Scientist: The target is a Lon proteolytic domain-containing protein from Eubacteriales.

Target sequence: MIGVYKIETEVVTGSGKFERSGLGNSREAKENTLTAFNYFKANSRSISGSISTKTKDYLLYVQDIQGIGMTPELTLTAFIAMCSGAMGKPPQSQLVVLGSMSLGGTINKVEELANTLQVCFDAGAKKVLLPMASATDIATVPSELFAKFQMAFYQSPEDAVFKALGVE

Starting minibinder: SLSPEERWYIHQVKQLLKAYVLYYFGKTRAEDLTDDELRETIAFARKFFPKWTDEQLTELVRQALALN

Structure prediction before any mutation:
Amino acid sequence: MIGVYKIETEVVTGSGKFERSGLGNSREAKENTLTAFNYFKANSRSISGSISTKTKDYLLYVQDIQGIGMTPELTLTAFIAMCSGAMGKPPQSQLVVLGSMSLGGTINKVEELANTLQVCFDAGAKKVLLPMASATDIATVPSELFAKFQMAFYQSPEDAVFKALGVE
Amino acid sequence: SLSPEERWYIHQVKQLLKAYVLYYFGKTRAEDLTDDELRETIAFARKFFPKWTDEQLTELVRQALALN
Repeated sequence: MIGVYKIETEVVTGSGKFERSGLGNSREAKENTLTAFNYFKANSRSISGSISTKTKDYLLYVQDIQGIGMTPELTLTAFIAMCSGAMGKPPQSQLVVLGSMSLGGTINKVEELANTLQVCFDAGAKKVLLPMASATDIATVPSELFAKFQMAFYQSPEDAVFKALGVE
Repeated sequence: SLSPEERWYIHQVKQLLKAYVLYYFGKTRAEDLTDDELRETIAFARKFFPKWTDEQLTELVRQALALN
């Protein structure tokens, strides 16, 4: 269950609308991106006090880079994309953010870490953000694959945003 | 003297150890680790440097937790 997705966010002056495209018929993807927007509305002030969810519209586009299909693990990445758009700060190039975010911001470790990293490398990633909970599973990753990435670890969705955008 | 690849590998393992200690023990400083916590961290670090001594691995952990 491993997919690589490109998520783009357009933020325009508006009235707090949230629009999504590129999700096809995936109910899980629609639910996860809505969860991400609700989390974003509740928590964006902890990222930046200048973020407005009431005077801006958020347009989210999701692209499955490998054509494998939608997965339910888009919530964290969508949250980061919304913050990126709202702050006008693009994520680092060639970066993949791994892990899943549940309701309320709880971070879950990466399943099948070694296989996931191989897929990311084959898709052109050179930088990876991992949940701290995945730290012990790094021992299962071949050393030559581990060495190909610039790795950083995050403990919260907010921490992941700061590291992905390079704004610590 | 270490090759650039070896320095990079060591740097990556230090980032990993920092994350490991923070997540499992809630600590950021090596002096705060109990003997059991240090022993567990060293055992994990040994998976990446199987031939290093406990003294070398202890110093690696100390260096990792000194990173910003």

All structures and outcomes here are computed predictions, untested by experiment.

What does Q12Y/Y24D do to the binder in the first trial?

Colleague: Predicted binding is greatly reduced. Originally, binder Gln12 touches target Phe146 and hydrogen-bonds to the Phe149 backbone, while binder Tyr24 contacts and hydrogen-bonds to target Thr136. The variant cannot be placed reliably, and neither change can be blamed alone.

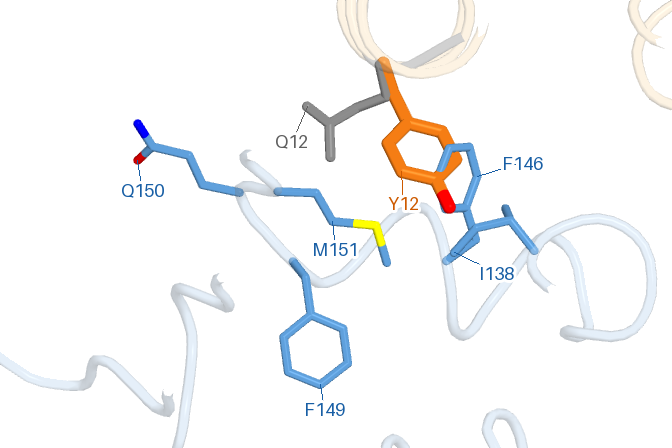
Q12Y overlaid on the earlier pose, with the old side chain gray, the new one orange, and target residues including Phe146 and Phe149 blue. Here and below, any dashes link polar atoms that lie close in one sampled model; the text goes by what most predictions agree on, which may be fewer bonds.

Scientist: What about A19E in the first helix?

Colleague: It ranks worse. Binder Ala19 rests against target Phe153, where a charge may be unwelcome in this sequence, but there is no dependable structure to confirm that.

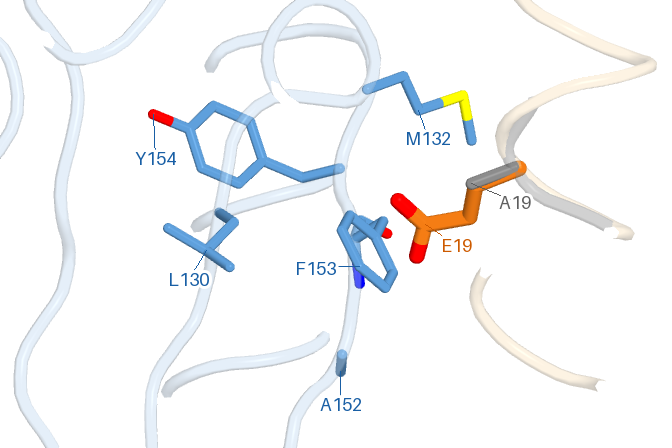
A19E overlaid on the earlier pose, near target Met132 and Phe153.

Scientist: And L16V/A19F?

Colleague: The modelled interface deteriorates. Binder Leu16 lies against target Ala135, Ile138 and Phe153, sharing that ring with binder Ala19. Shrinking one while enlarging the other may spoil the fit, though the new arrangement is uncertain.

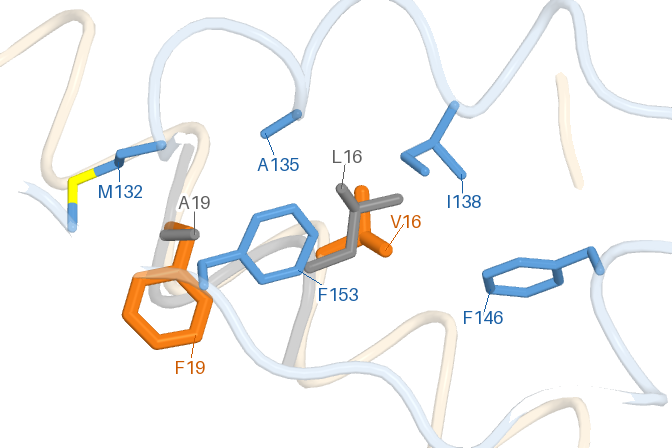
L16V/A19F with target Ala135, Ile138 and Phe153.

Scientist: How does F48H fare in the second helix?

Colleague: Predicted binding is reduced. Binder Phe48 covers target Ile138 and Ala139, a nonpolar patch that probably suits the more polar histidine less well. The variant's position is unclear, and the starting design remains the parent sequence.

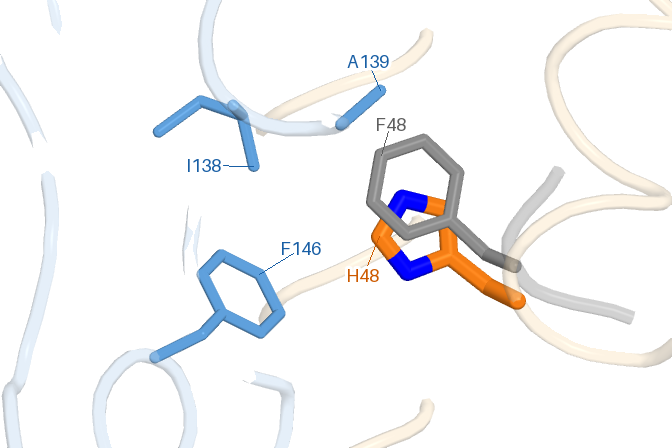
F48H beside target Ile138 and Ala139.

Scientist: What happens with Q15I?

Colleague: The modelled interface improves greatly. Binder Gln15 only grazes target Phe153, whereas isoleucine settles against it, plausibly burying more of the aromatic ring under a hydrophobic side chain. Q15I joins the parent sequence.

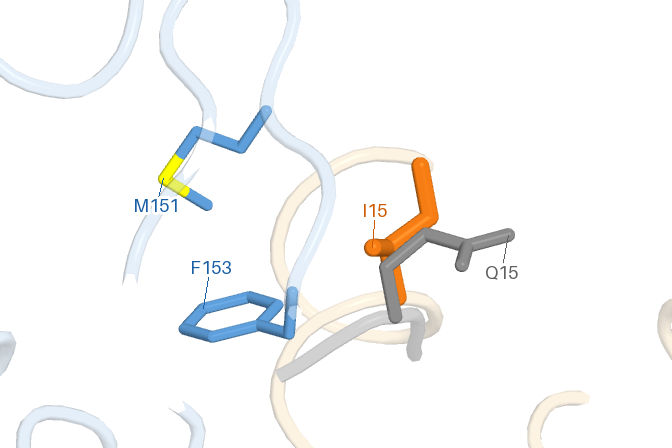
Q15I with target Met151 and Phe153.

Scientist: On that background, what about Y9T/Y23R?

Colleague: It ranks far worse. Binder Tyr9 meets target Ser143 and Phe146, and binder Tyr23 meets target Met132 and Ala133. Removing rings from both ends of the first helix may loosen its hold, but no trustworthy complex emerges and the effects cannot be separated.

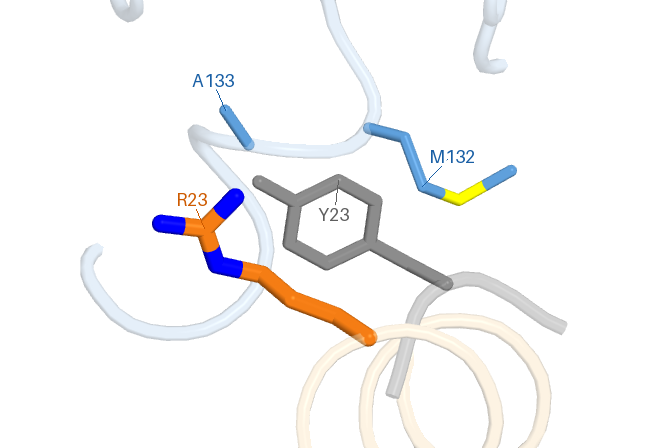
Y23R beside target Met132 and Ala133.

Scientist: What does F44N do?

Colleague: Predicted binding is sharply reduced. Binder Phe44 leans on target Thr136, which the smaller, polar asparagine hardly reaches. Contacts also shift along the first helix: some form, but binder Val13 loses target Phe146 and binder Tyr20 loses Thr136. The ring may help seat the whole binder.

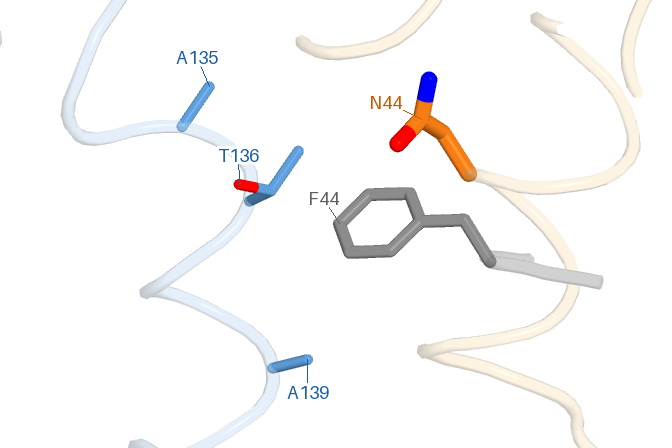
F44N with target Ala135, Thr136 and Ala139.

Scientist: And L16V by itself?

Colleague: This ranks better and enters the parent sequence. Binder Val16 keeps leucine's contacts with target Ala135, Ile138 and Phe153 and adds Phe146, perhaps because a shorter side chain lets the helix settle differently. Binder Lys47 gains contact with target Ala139, although binder Tyr24 loses its hydrogen bond. That casts suspicion on A19F in the earlier pair, but Ile15 was absent then.

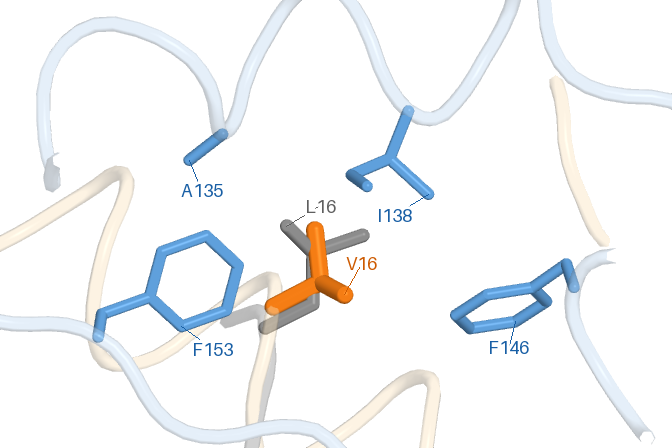
L16V among target Ala135, Ile138, Phe146 and Phe153.

Scientist: How about Y24K/F44Y?

Colleague: Predicted binding is improved, and both changes carry forward. Binder Lys24 touches target Thr136 as tyrosine did. Binder Tyr44 keeps the ring contact with Thr136, adds Ala139, and hydrogen-bonds to the target backbone at Ala135, Thr136, Ile138 and Ala139, though probably not all at once. The new hydroxyl is a plausible cause, but this trial does not isolate it.

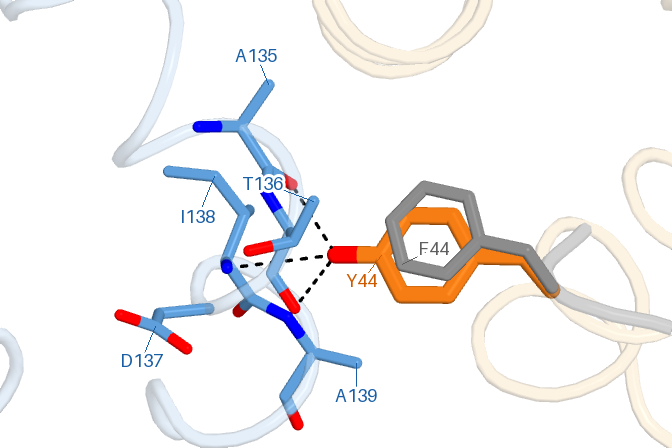
F44Y beside the target stretch from Ala135 to Ala139.

Scientist: What comes of Q12K?

Colleague: The modelled interface deteriorates markedly. In the parent sequence, binder Gln12 touches target Phe146 and now bonds to the Met151 backbone. Lysine keeps Phe146 but reaches target Ile138 and the Val141 backbone instead, possibly drawing its charge onto nonpolar surface. Binder Trp8 also loses its hydrogen bond to target Ala147.

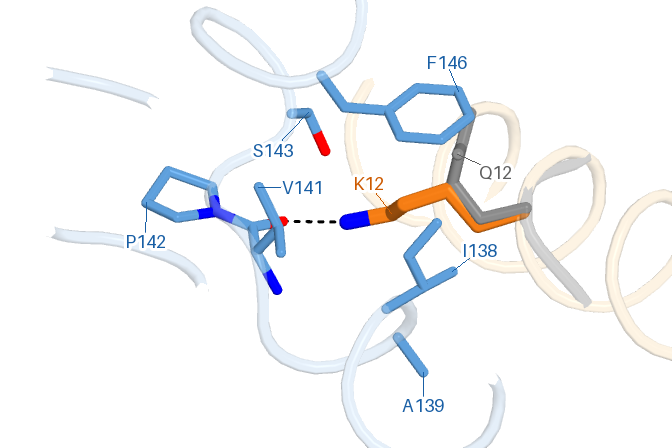
Q12K, with the old binder overlaid on the new pose, near target Ile138, Val141 and Phe146.

Scientist: And A19T?

Colleague: Predicted binding is essentially unchanged, so Ala19 stays. Threonine keeps target Phe153 and adds Met132 and Ala135, but the extra contacts bring no evident benefit.

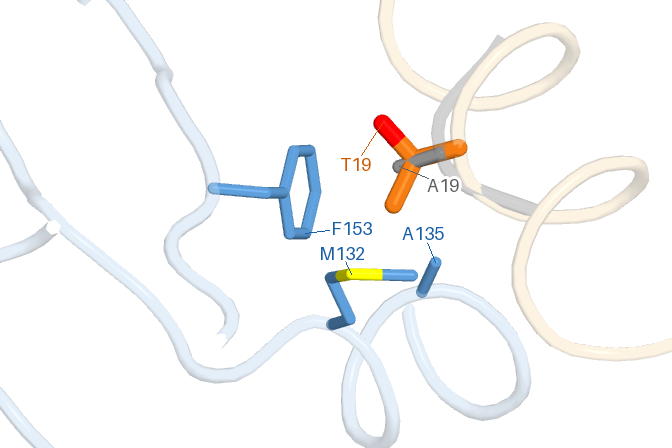
A19T with target Met132, Ala135 and Phe153.

Scientist: What does Y44I do?

Colleague: It ranks worse. Isoleucine loses tyrosine's backbone hydrogen bonds and its contact with target Thr136, and only brushes Ala139. Together with F44N, this suggests the position needs the reach of a ring, and hydrophobicity alone is not enough.

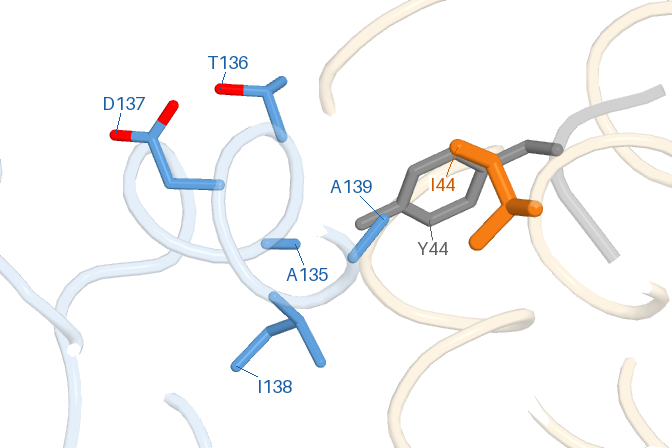
Y44I beside the target stretch from Ala135 to Ala139.

Scientist: How does A19K compare with the parent sequence?

Colleague: Predicted binding is strongly reduced. Lysine retains target Phe153 and adds Met132. Binder Gln12 switches its backbone partner from target Met151 to Phe149, but it does so with A19T too, so the contacts do not explain the drop. A long, positive side chain may suit this patch poorly.

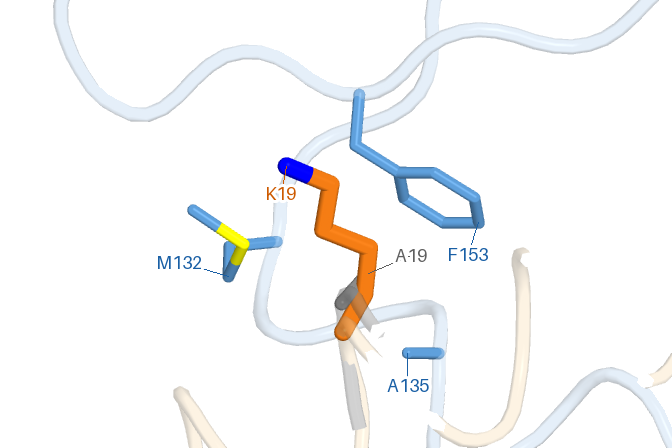
A19K near target Met132 and Phe153.

Scientist: What about W8K?

Colleague: It ranks about level and is not kept. Binder Trp8 touches target Gln150 and bonds to the Ala147 backbone, while lysine makes no lasting contact. Binder Gln12 gains backbone bonds to target Phe146 and Phe149, which may compensate.

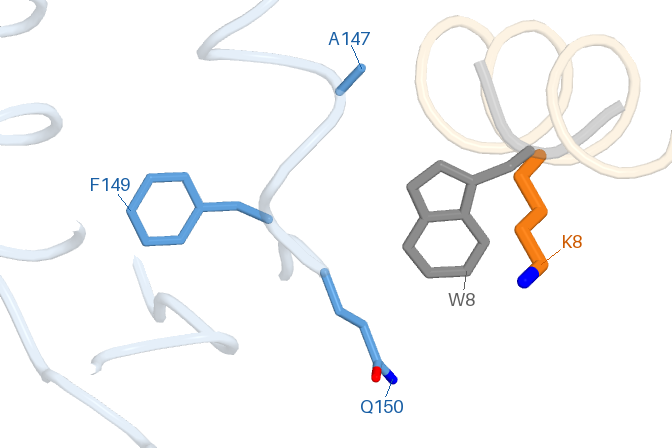
W8K with target Ala147, Phe149 and Gln150.

Scientist: And I15W/A19S?

Colleague: The modelled interface deteriorates. Tryptophan only skims target Phe153, where isoleucine sat snugly, while serine keeps Phe153 and adds Met132. Poorer packing at binder position 15 is a reasonable guess, though serine could contribute.

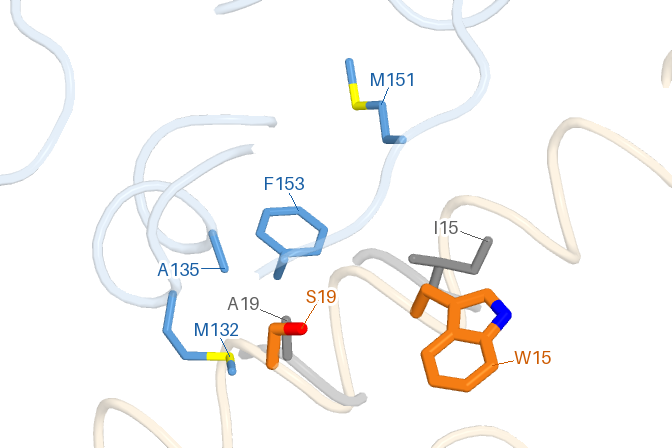
I15W/A19S near target Met132, Met151 and Phe153.

Scientist: What happens with Q12L?

Colleague: Predicted binding holds roughly steady, and Gln12 stays. Leucine gives up the backbone bond to target Met151 but keeps Phe146 and adds Ala147, so nonpolar contact can apparently substitute for that bond.

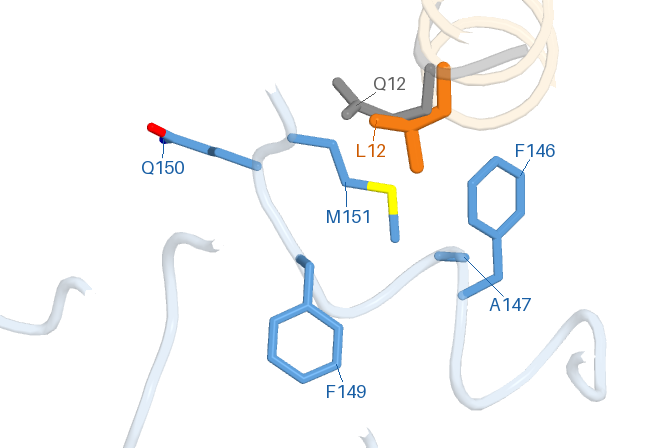
Q12L with target Phe146, Ala147 and Met151.

Scientist: And A66R in the third helix?

Colleague: The ranking hardly moves, so Ala66 remains. Neither side chain makes sustained contact with the target.

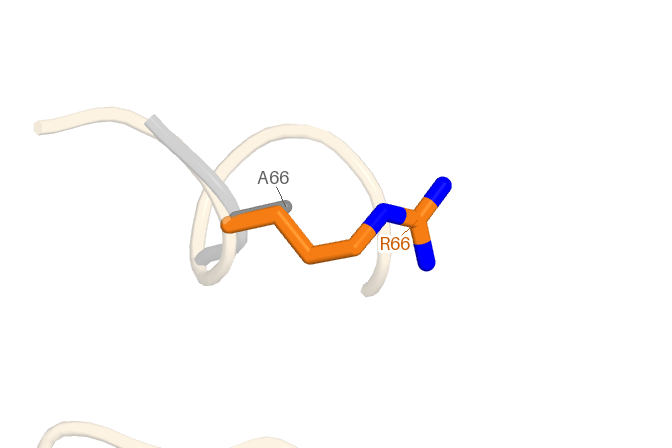
A66R, with no target residue close enough to draw.

Scientist: What does A19E do in the current parent sequence?

Colleague: Predicted binding is about unchanged, and the change is not kept. Like threonine, glutamate retains target Phe153 and adds Met132 and Ala135. It ranks worse in the starting design, so the intervening changes seem to make it tolerable.

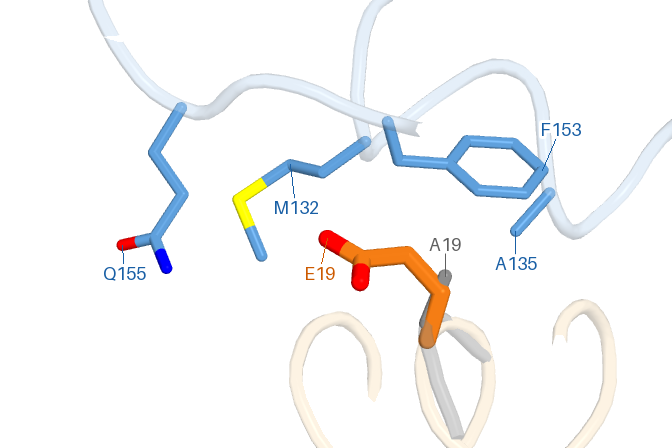
A19E near target Met132, Ala135, Phe153 and Gln155.

Scientist: Which design ranks best overall?

Colleague: The one carrying Q15I/L16V/Y24K/F44Y, which ranks far better than the start and has a confidently predicted interface.

Its sequence is: SLSPEERWYIHQVKIVLKAYVLYKFGKTRAEDLTDDELRETIAYARKFFPKWTDEQLTELVRQALALN

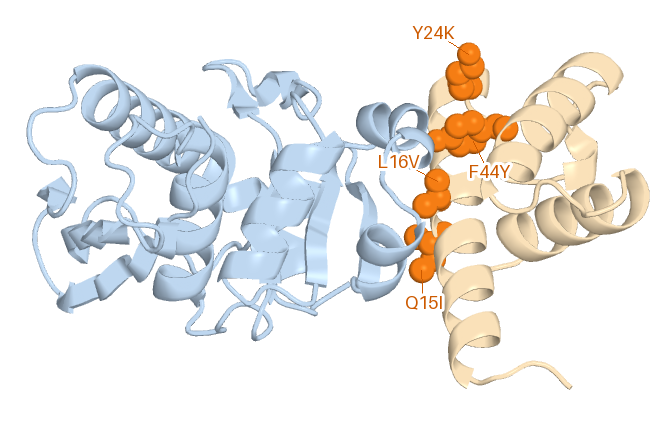
The final complex, with the target pale blue, the binder pale orange and side chains that differ from the start as orange spheres.

Scientist: So what does this target want from a binder?

Colleague: The predictions favor compact hydrophobic side chains on the first helix: Ile15 against target Phe153, and Val16 among target Ile138, Phe146 and Phe153. On the second helix they favor rings, with Tyr44 bonding to the target backbone around Thr136 and Phe48 covering target Ile138 and Ala139. Binder Tyr9 and Tyr23 look worth keeping, though the evidence concerns them as a pair.

At binder position 12, glutamine or leucine serves. Alanine suffices at 19, where threonine is tolerated and glutamate depends on the background, and positions 8 and 66 accept a positive charge. The predictions argue against lysine at 12 or 19, histidine at 48, and smaller nonaromatic side chains at 44.